Mutations in a nanobody designed against a DUF1330 protein

The target is a DUF1330 domain-containing protein from Hyphomicrobiales. The site is a loop near its N-terminus, together with the helix that follows and nearby acidic residues. The binder is a 120-residue nanobody, numbered sequentially rather than by an antibody scheme. All structures and outcomes here are model-based predictions, untested by experiment.

Target sequence: MHLVQILLPRADNTGRPFGREDFDRVKEDLASRFDGVTAYLQAPAEGQWQDGEQSSTDEIVIFEVMVDDVDLPDWRKRRAELERRFRQDTVIARYMPMALL

Starting nanobody: DVQLVESGGGLVQPGGSLRLSCAASGDISRIYSQGWYRQAPGKQRELVATITRGGRLYYADSVKGRFTISRDNAKNTVYLQMNSLRPEDTAVYYCNAYELKPGLPYDEYWGQGTLVTVSS

Predicted starting complex, target first:
């Protein structure tokens, strides 16, 4: 089994938050293809650069999907669609081996 | 709850400058981004400039190089420095803020607006 993670920004490049409906659509799209879709809101790590001039405070939403096999072409296509929908140059999508107890 | 109060609007000749201020008060700990919108008579409200909590800046193409957004965290005040003003900059300018809440909800706050008139 594998865990697939998709990391999406909470807000667009102008600093306007995406609505709940935008993330609900991602959840629904994934749930139509896969069992057991989970979304996590991850706050930024504590929070400022050591030099004090800049701070990274962007929040992200992490979608997780458990699959037996990772269909890489399908996941790359899905990532590209999310990049367009969320107006991102790059959406992070990653996978790792896992097992259920 | 967040309150936003704008100031600094007025009448100015073309080529002139104005500085708008937006003082924020209330429970401001979850404010993610703040910015300025404007609405000319008979037009839709449009985004002018934003600054995020992390300091990321955005400007509309129509104001790049002429307008500067900044923030004074000690005063909880966001500024819009407007230089080289043109008649098409005439509008009511609104301060805005987005508050991110736990989970996916967010709130949107608006000031009452301040009128900027650029005319000979």
């Amino acid at each position: 089994m594998h865990l697939v993670q998709i990391l999406l920004p909470r807000a667009d490049n102008t600093g306007r938050p995406f609505g709940r409906e935008d993330f609900d659509r991602v959840k629904e799209d994934l749930a139509s293809r896969f069992d057991g879709v989970t979304a996590y809101l991850q706050a930024p790590a504590e929070g400022q650069w050591q030099d004090g001039e800049q701070s990274s405070t962007d929040e992200i939403v992490i979608f997780e999907v458990m699959v037996d096999d990772v269909d890489l072409p399908d996941w790359r296509k899905r990532r590209a669609e999310l990049e367009r929908r969320f107006r991102q140059d790059t959406v992070i999508a990653r996978y790792m081996p896992m097992a259920l107890l | 709850d967040v309150q936003l109060v704008e100031s600094g609007g007025g009448l100015v000749q073309p080529g002139g400058s104005l500085r708008l201020s937006c003082a924020a008060s209330g429970d401001i700990s979850r404010i993610y981004s703040q910015g300025w919108y404007r609405q000319a008579p008979g037009k839709q409200r449009e985004l002018v400039a934003t600054i995020t909590r992390g300091g990321r800046l955005y400007y509309a193409d129509s104001v790049k190089g002429r307008f500067t957004i900044s923030r004074d965290n000690a005063k909880n005040t966001v500024y819009l420095q407007m230089n080289s003003l043109r008649p098409e900059d005439t509008a009511v300018y609104y301060c805005n803020a987005y508050e991110l809440k736990p989970g996916l909800p967010y709130d949107e706050y608006w000031g009452q607006g301040t009128l900027v008139t650029v005319s000979s």

Initially, the binder's CDR1 and CDR2 meet target A11, T14, G15 and D58, while CDR3 lies against target R10, R16, P17, F23 and E59. All mutations are in the binder. Each trial is built on and compared with the best design so far, called the reference.

The first trial combines T50N and P102F, which are predicted to leave the binder far less able to bind. In the reference, CDR2 residue T50 hydrogen-bonds to the backbone of target T14, and CDR3 residue P102 grazes target L41. The variant has no reliable placement on the target, so contacts cannot explain the loss.

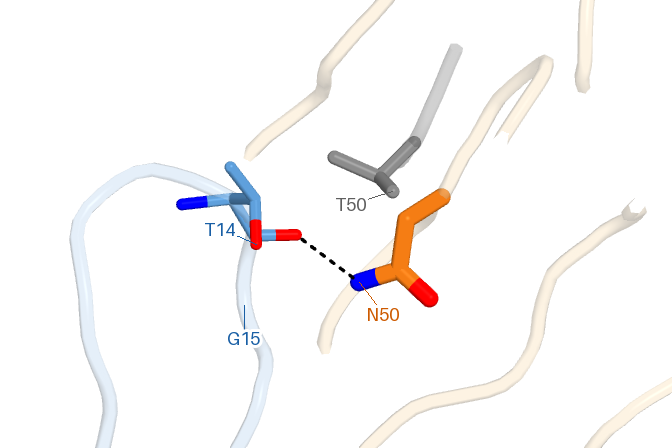
T50N near target T14 and G15, with the old side chain gray, the new one orange and target residues blue. Each close-up shows one of several predicted models, with close polar atoms joined by dashes; the text counts only contacts that most of the models share.

In the P105G variant, the modelled interaction is strengthened. This CDR3 position keeps its backbone hydrogen bond to target R10. Beside it, binder L104 trades a backbone hydrogen bond to R10 for one to the backbone of target R20, and binder Y106 gains packing on target F18 and G19. Removing the rigid proline probably lets the loop settle more closely. This variant becomes the reference.

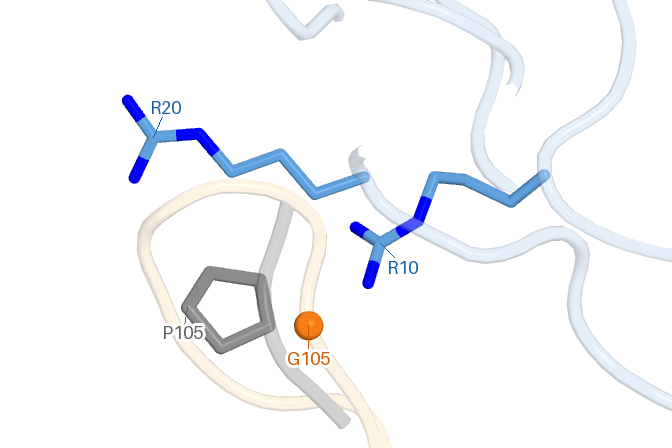
P105G with target R10 and R20.

For predicted binding, L100S with P102F is harmful. In CDR3, L100 packs on target R10, P17 and E59, whereas serine only hydrogen-bonds to E59. Position 102 makes no lasting contact as either residue. Binder Y32 shifts from target G15 toward R10 and E59, but the loss cannot be assigned to either mutation.

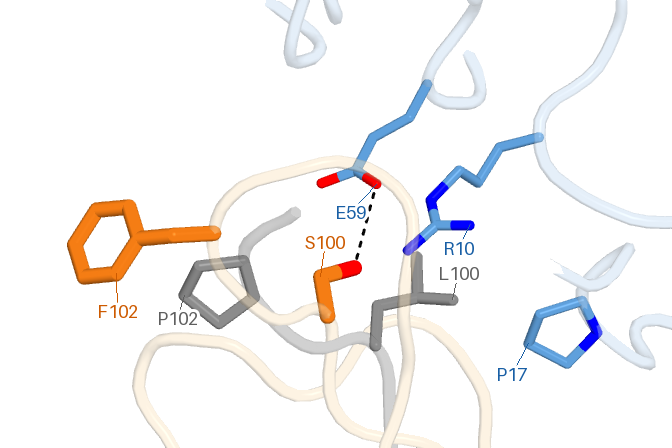
L100S and P102F with target R10, P17 and E59.

With T50N alone, the reference is expected to be roughly matched, and it stays in place. Asparagine still packs on target T14 but loses the hydrogen bond to its backbone. New hydrogen bonds from binder R56 to the target N13 backbone and from binder Y106 to target R16 may compensate.

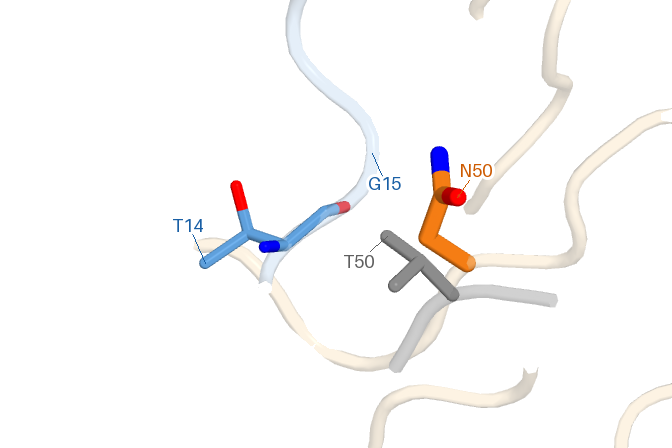
T50N with target T14 and G15.

Predicted affinity for G55R with Y98F stays about the same, and neither is kept. Position 55 in CDR2 goes from scarcely meeting the target to a salt bridge with its E53, without evident net benefit. In CDR3, F98 packs on target R16 and P17 just as tyrosine does, suggesting that the hydroxyl is dispensable.

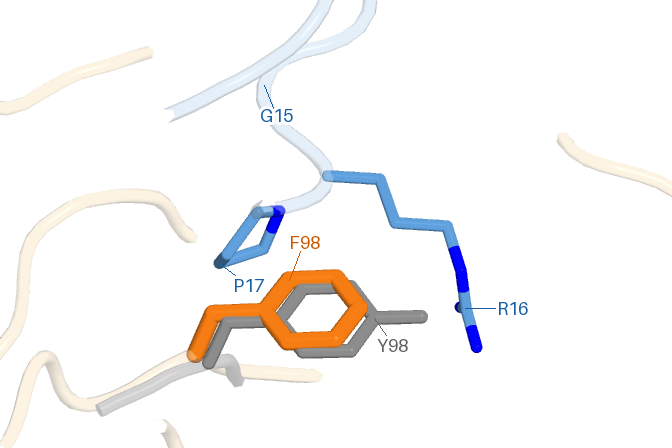
Y98F with target G15, R16 and P17.

R56I with Y98G is predicted to leave the binder much less able to bind. These mutations remove a CDR2 salt bridge to target D58 and the ring resting on target R16 and P17. No dependable pose emerges, and either removal could be responsible.

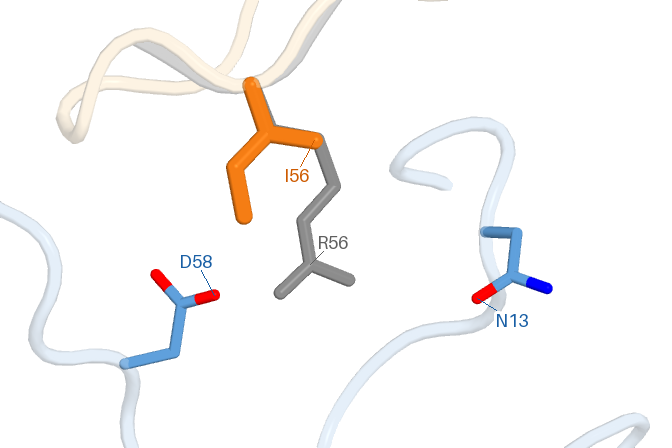
R56I, with the variant laid onto the reference pose, near target N13 and D58.

In the Y32I and G105N variant, the computed interaction is preserved, and the reference stands. In CDR1, isoleucine packs on target P17, where tyrosine covers target A11 and G15. N105 retains the backbone hydrogen bond to target R10, so glycine does not seem uniquely suitable there.

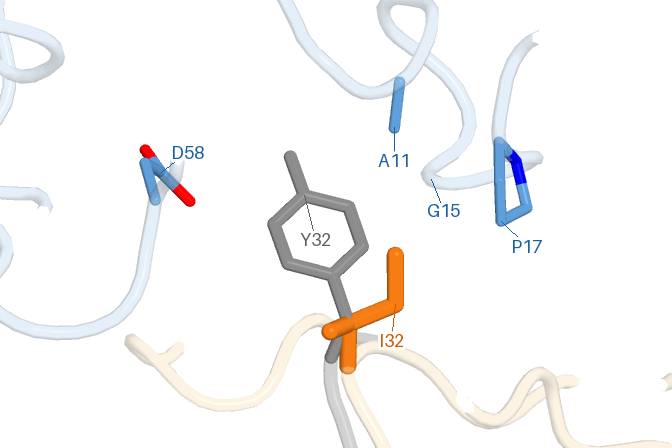
Y32I with target A11, G15, P17 and D58.

For predicted binding, L100D with Y106W makes little difference and is not adopted. Aspartate replaces leucine's packing with a salt bridge to target R10, but sits near the like charge of target E59, so attraction and repulsion may offset each other. Tryptophan keeps target P17, hydrogen-bonds to its backbone, and exchanges target F18 and G19 for R16.

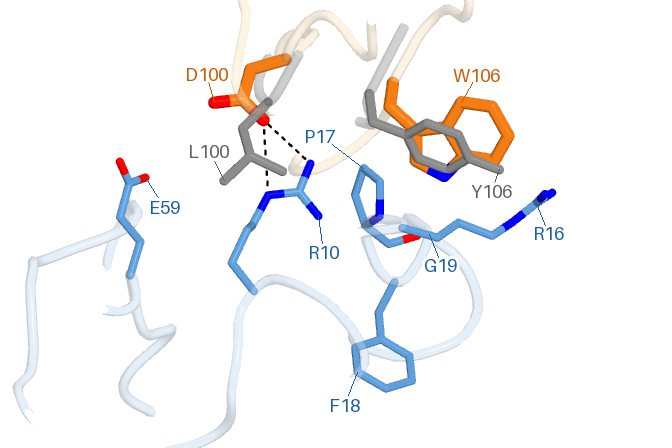
Y106W and L100D with target R10, R16, P17, F18, G19 and E59.

Should G103F and L104V be introduced, the reference is expected to remain the better binder. Position 103 in CDR3 goes from grazing target R20 to bonding with it through the binder's backbone. Valine keeps leucine's packing on target R10, R20 and F23 and adds L41, while its backbone hydrogen bond moves from R20 to R10. These contacts do not readily explain the decline.

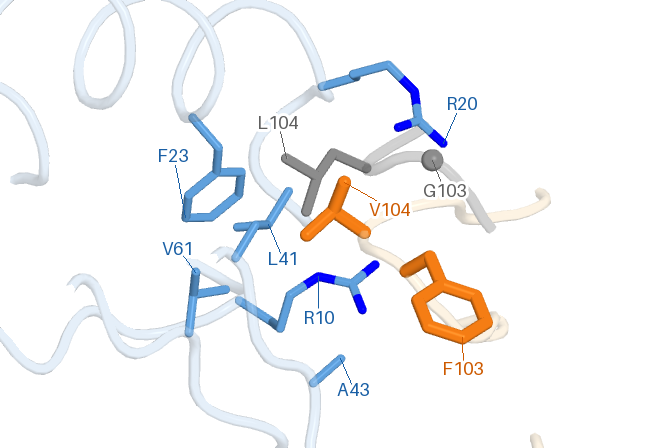
L104V and G103F with target R10, R20, F23, L41, A43 and V61.

Predicted affinity for Y32L with Y58G goes down. Position 32 keeps target A11 and exchanges G15 for P17. Glycine at CDR2 position 58 leaves no side chain to pack on target T14, a plausible cause, although it is not tested separately.

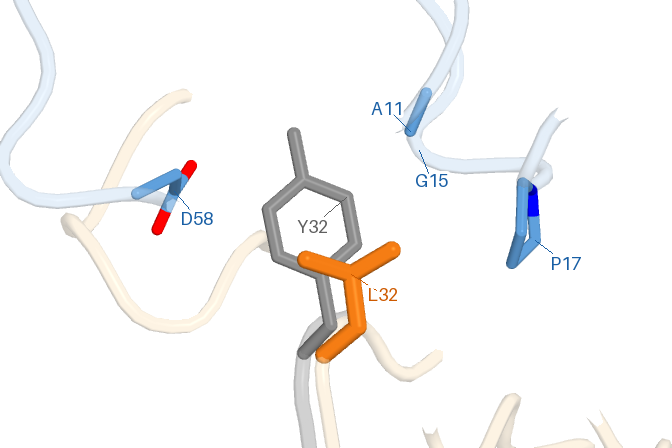
Y32L with target A11, G15, P17 and D58.

T50N with L100S is predicted to leave the binder better able to bind. N50 gives up threonine's hydrogen bond but packs on target G15 as well as T14. S100 replaces leucine's packing with hydrogen bonds to both target R10 and E59, and a small hydroxyl may suit this spot between opposite charges. Binder R30 also gains a salt bridge to E59. T50N alone is neutral and L100S loses when paired with P102F, so the gain may come from serine or from the combination. Both are carried forward.

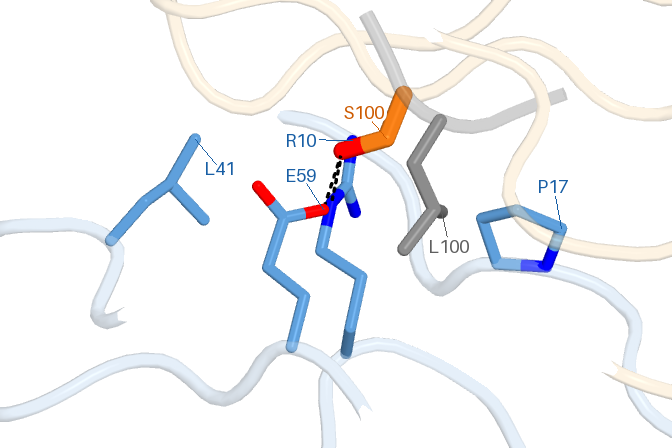
L100S with target R10, P17, L41 and E59.

In the N50H variant, the modelled interaction is greatly weakened. Histidine barely reaches target T14 and G15, on which asparagine packs. Binder S33 also loses its packing on G15, binder S100 its hydrogen bond to target R10, and binder R30 its salt bridge. The ring probably fits poorly against the target loop and disturbs the surrounding interface.

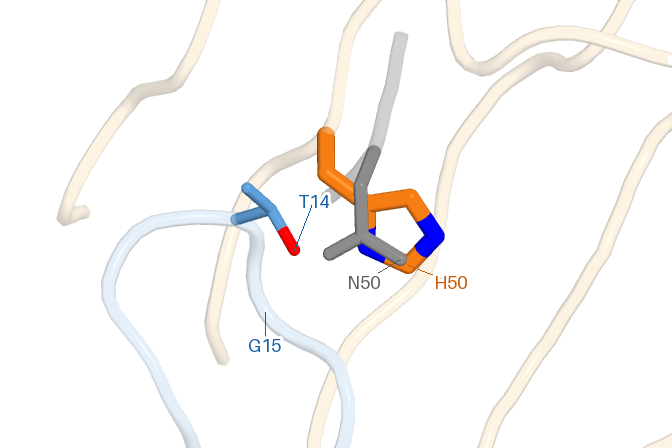
N50H with target T14 and G15.

For predicted binding, Y32L with G103D is beneficial, and the pair enters the reference. L32 keeps target R10 and E59, exchanging A11 and D58 for P17. Where glycine offers only a backbone hydrogen bond, D103 packs on target R20 and forms a salt bridge with it. Binder R53 gains contacts with target P44, E46 and S56, while the salt bridge from binder R56 to target D58 and the backbone bond from binder L104 to R20 disappear. Charge pairing with R20 is a plausible contributor, but neither mutation is isolated.

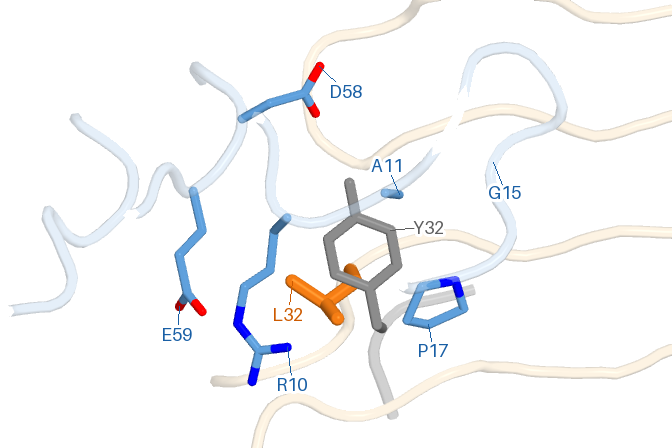
Y32L with target R10, A11, G15, P17, D58 and E59.

If N50F and Y106P are made, the reference is expected to be by far the better binder. No convincing pose is obtained. Phenylalanine puts another ring where asparagine meets target T14 and G15, and proline removes the aromatic side chain lying along target P17, F18 and G19. Either could be damaging.

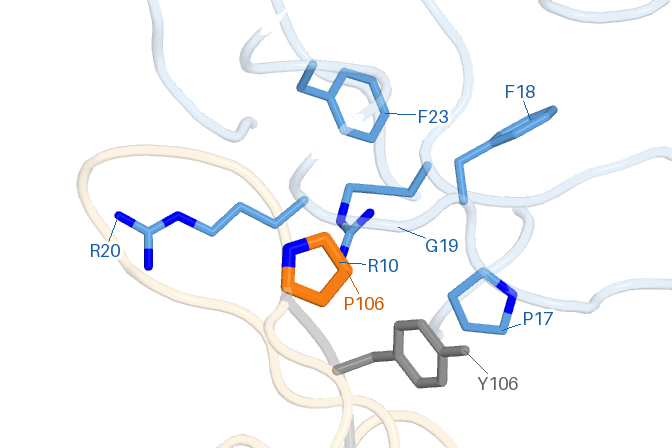
Y106P with target R10, P17, F18, G19, R20 and F23.

Predicted affinity for P102Y with Y106F is essentially unchanged, so the reference is retained. Tyrosine, like proline, only brushes target L41. F106 preserves the packing on target P17, F18 and G19, which suggests that the ring matters more than the hydroxyl.

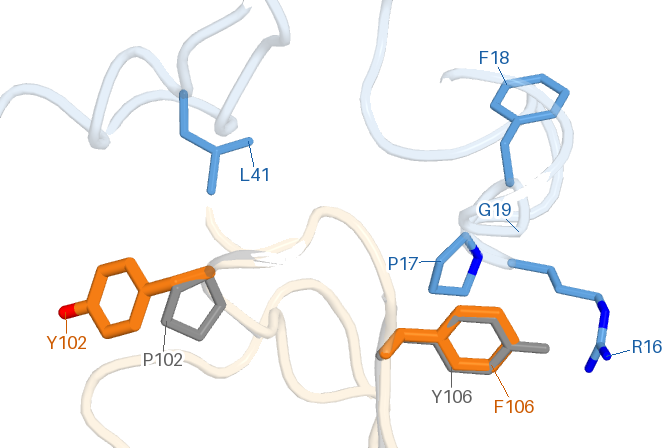
Y106F and P102Y with target R16, P17, F18, G19 and L41.

L32F with N50K is predicted to leave the binder less able to bind. F32 keeps target R10 and P17 but loses E59. K50 hydrogen-bonds to the backbone of target G15 yet leaves T14, while binder S33 loses its hold on G15 and framework residue L47 its packing on T14. The long lysine may unseat this patch, though F32 could contribute.

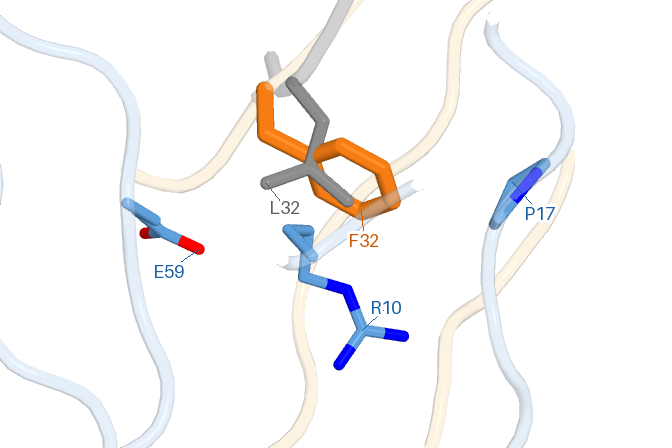
L32F with target R10, P17 and E59.

The best design overall carries Y32L, T50N, L100S, G103D and P105G. It is predicted to bind far better than the starting nanobody, with a confidently modelled interface.

Final nanobody: DVQLVESGGGLVQPGGSLRLSCAASGDISRILSQGWYRQAPGKQRELVANITRGGRLYYADSVKGRFTISRDNAKNTVYLQMNSLRPEDTAVYYCNAYESKPDLGYDEYWGQGTLVTVSS

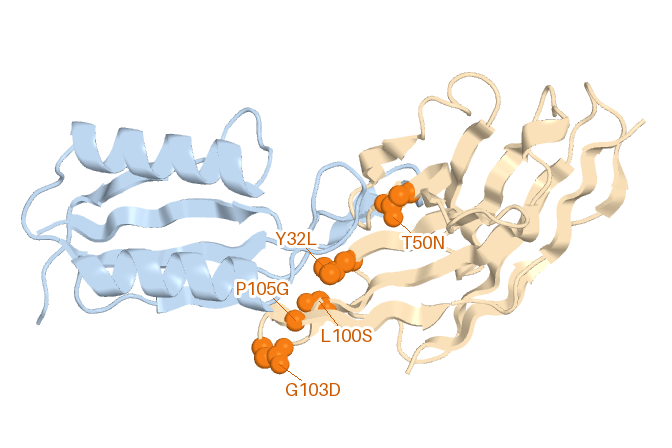
The final complex, with the target pale blue, the binder pale orange and side chains that differ from the start as orange spheres.

The predictions favor a binder that follows the target's R10–G19 loop closely and complements the charges around it. Target T14 and G15 are best met by a compact polar residue at binder position 50, asparagine or threonine, supported by S33, L47 and Y58. Around target P17, the favored design offers aromatic rings at 98 and 106, apparently without needing their hydroxyls, and leucine at 32. Serine at 100 bridges target R10 and E59, aspartate at 103 pairs with target R20, and arginines at 30 and 53 meet target E59 and E46. Glycine is preferred to proline at 105, where the CDR3 backbone bonds to target R10, and L104 covers target F23, L41 and V61.

The clearest thing to avoid is histidine at 50, and probably other large residues there. Removing the rings at 58, 98 or 106, or placing phenylalanine at 102 or 103, is also disfavored, although that evidence comes only from paired mutations.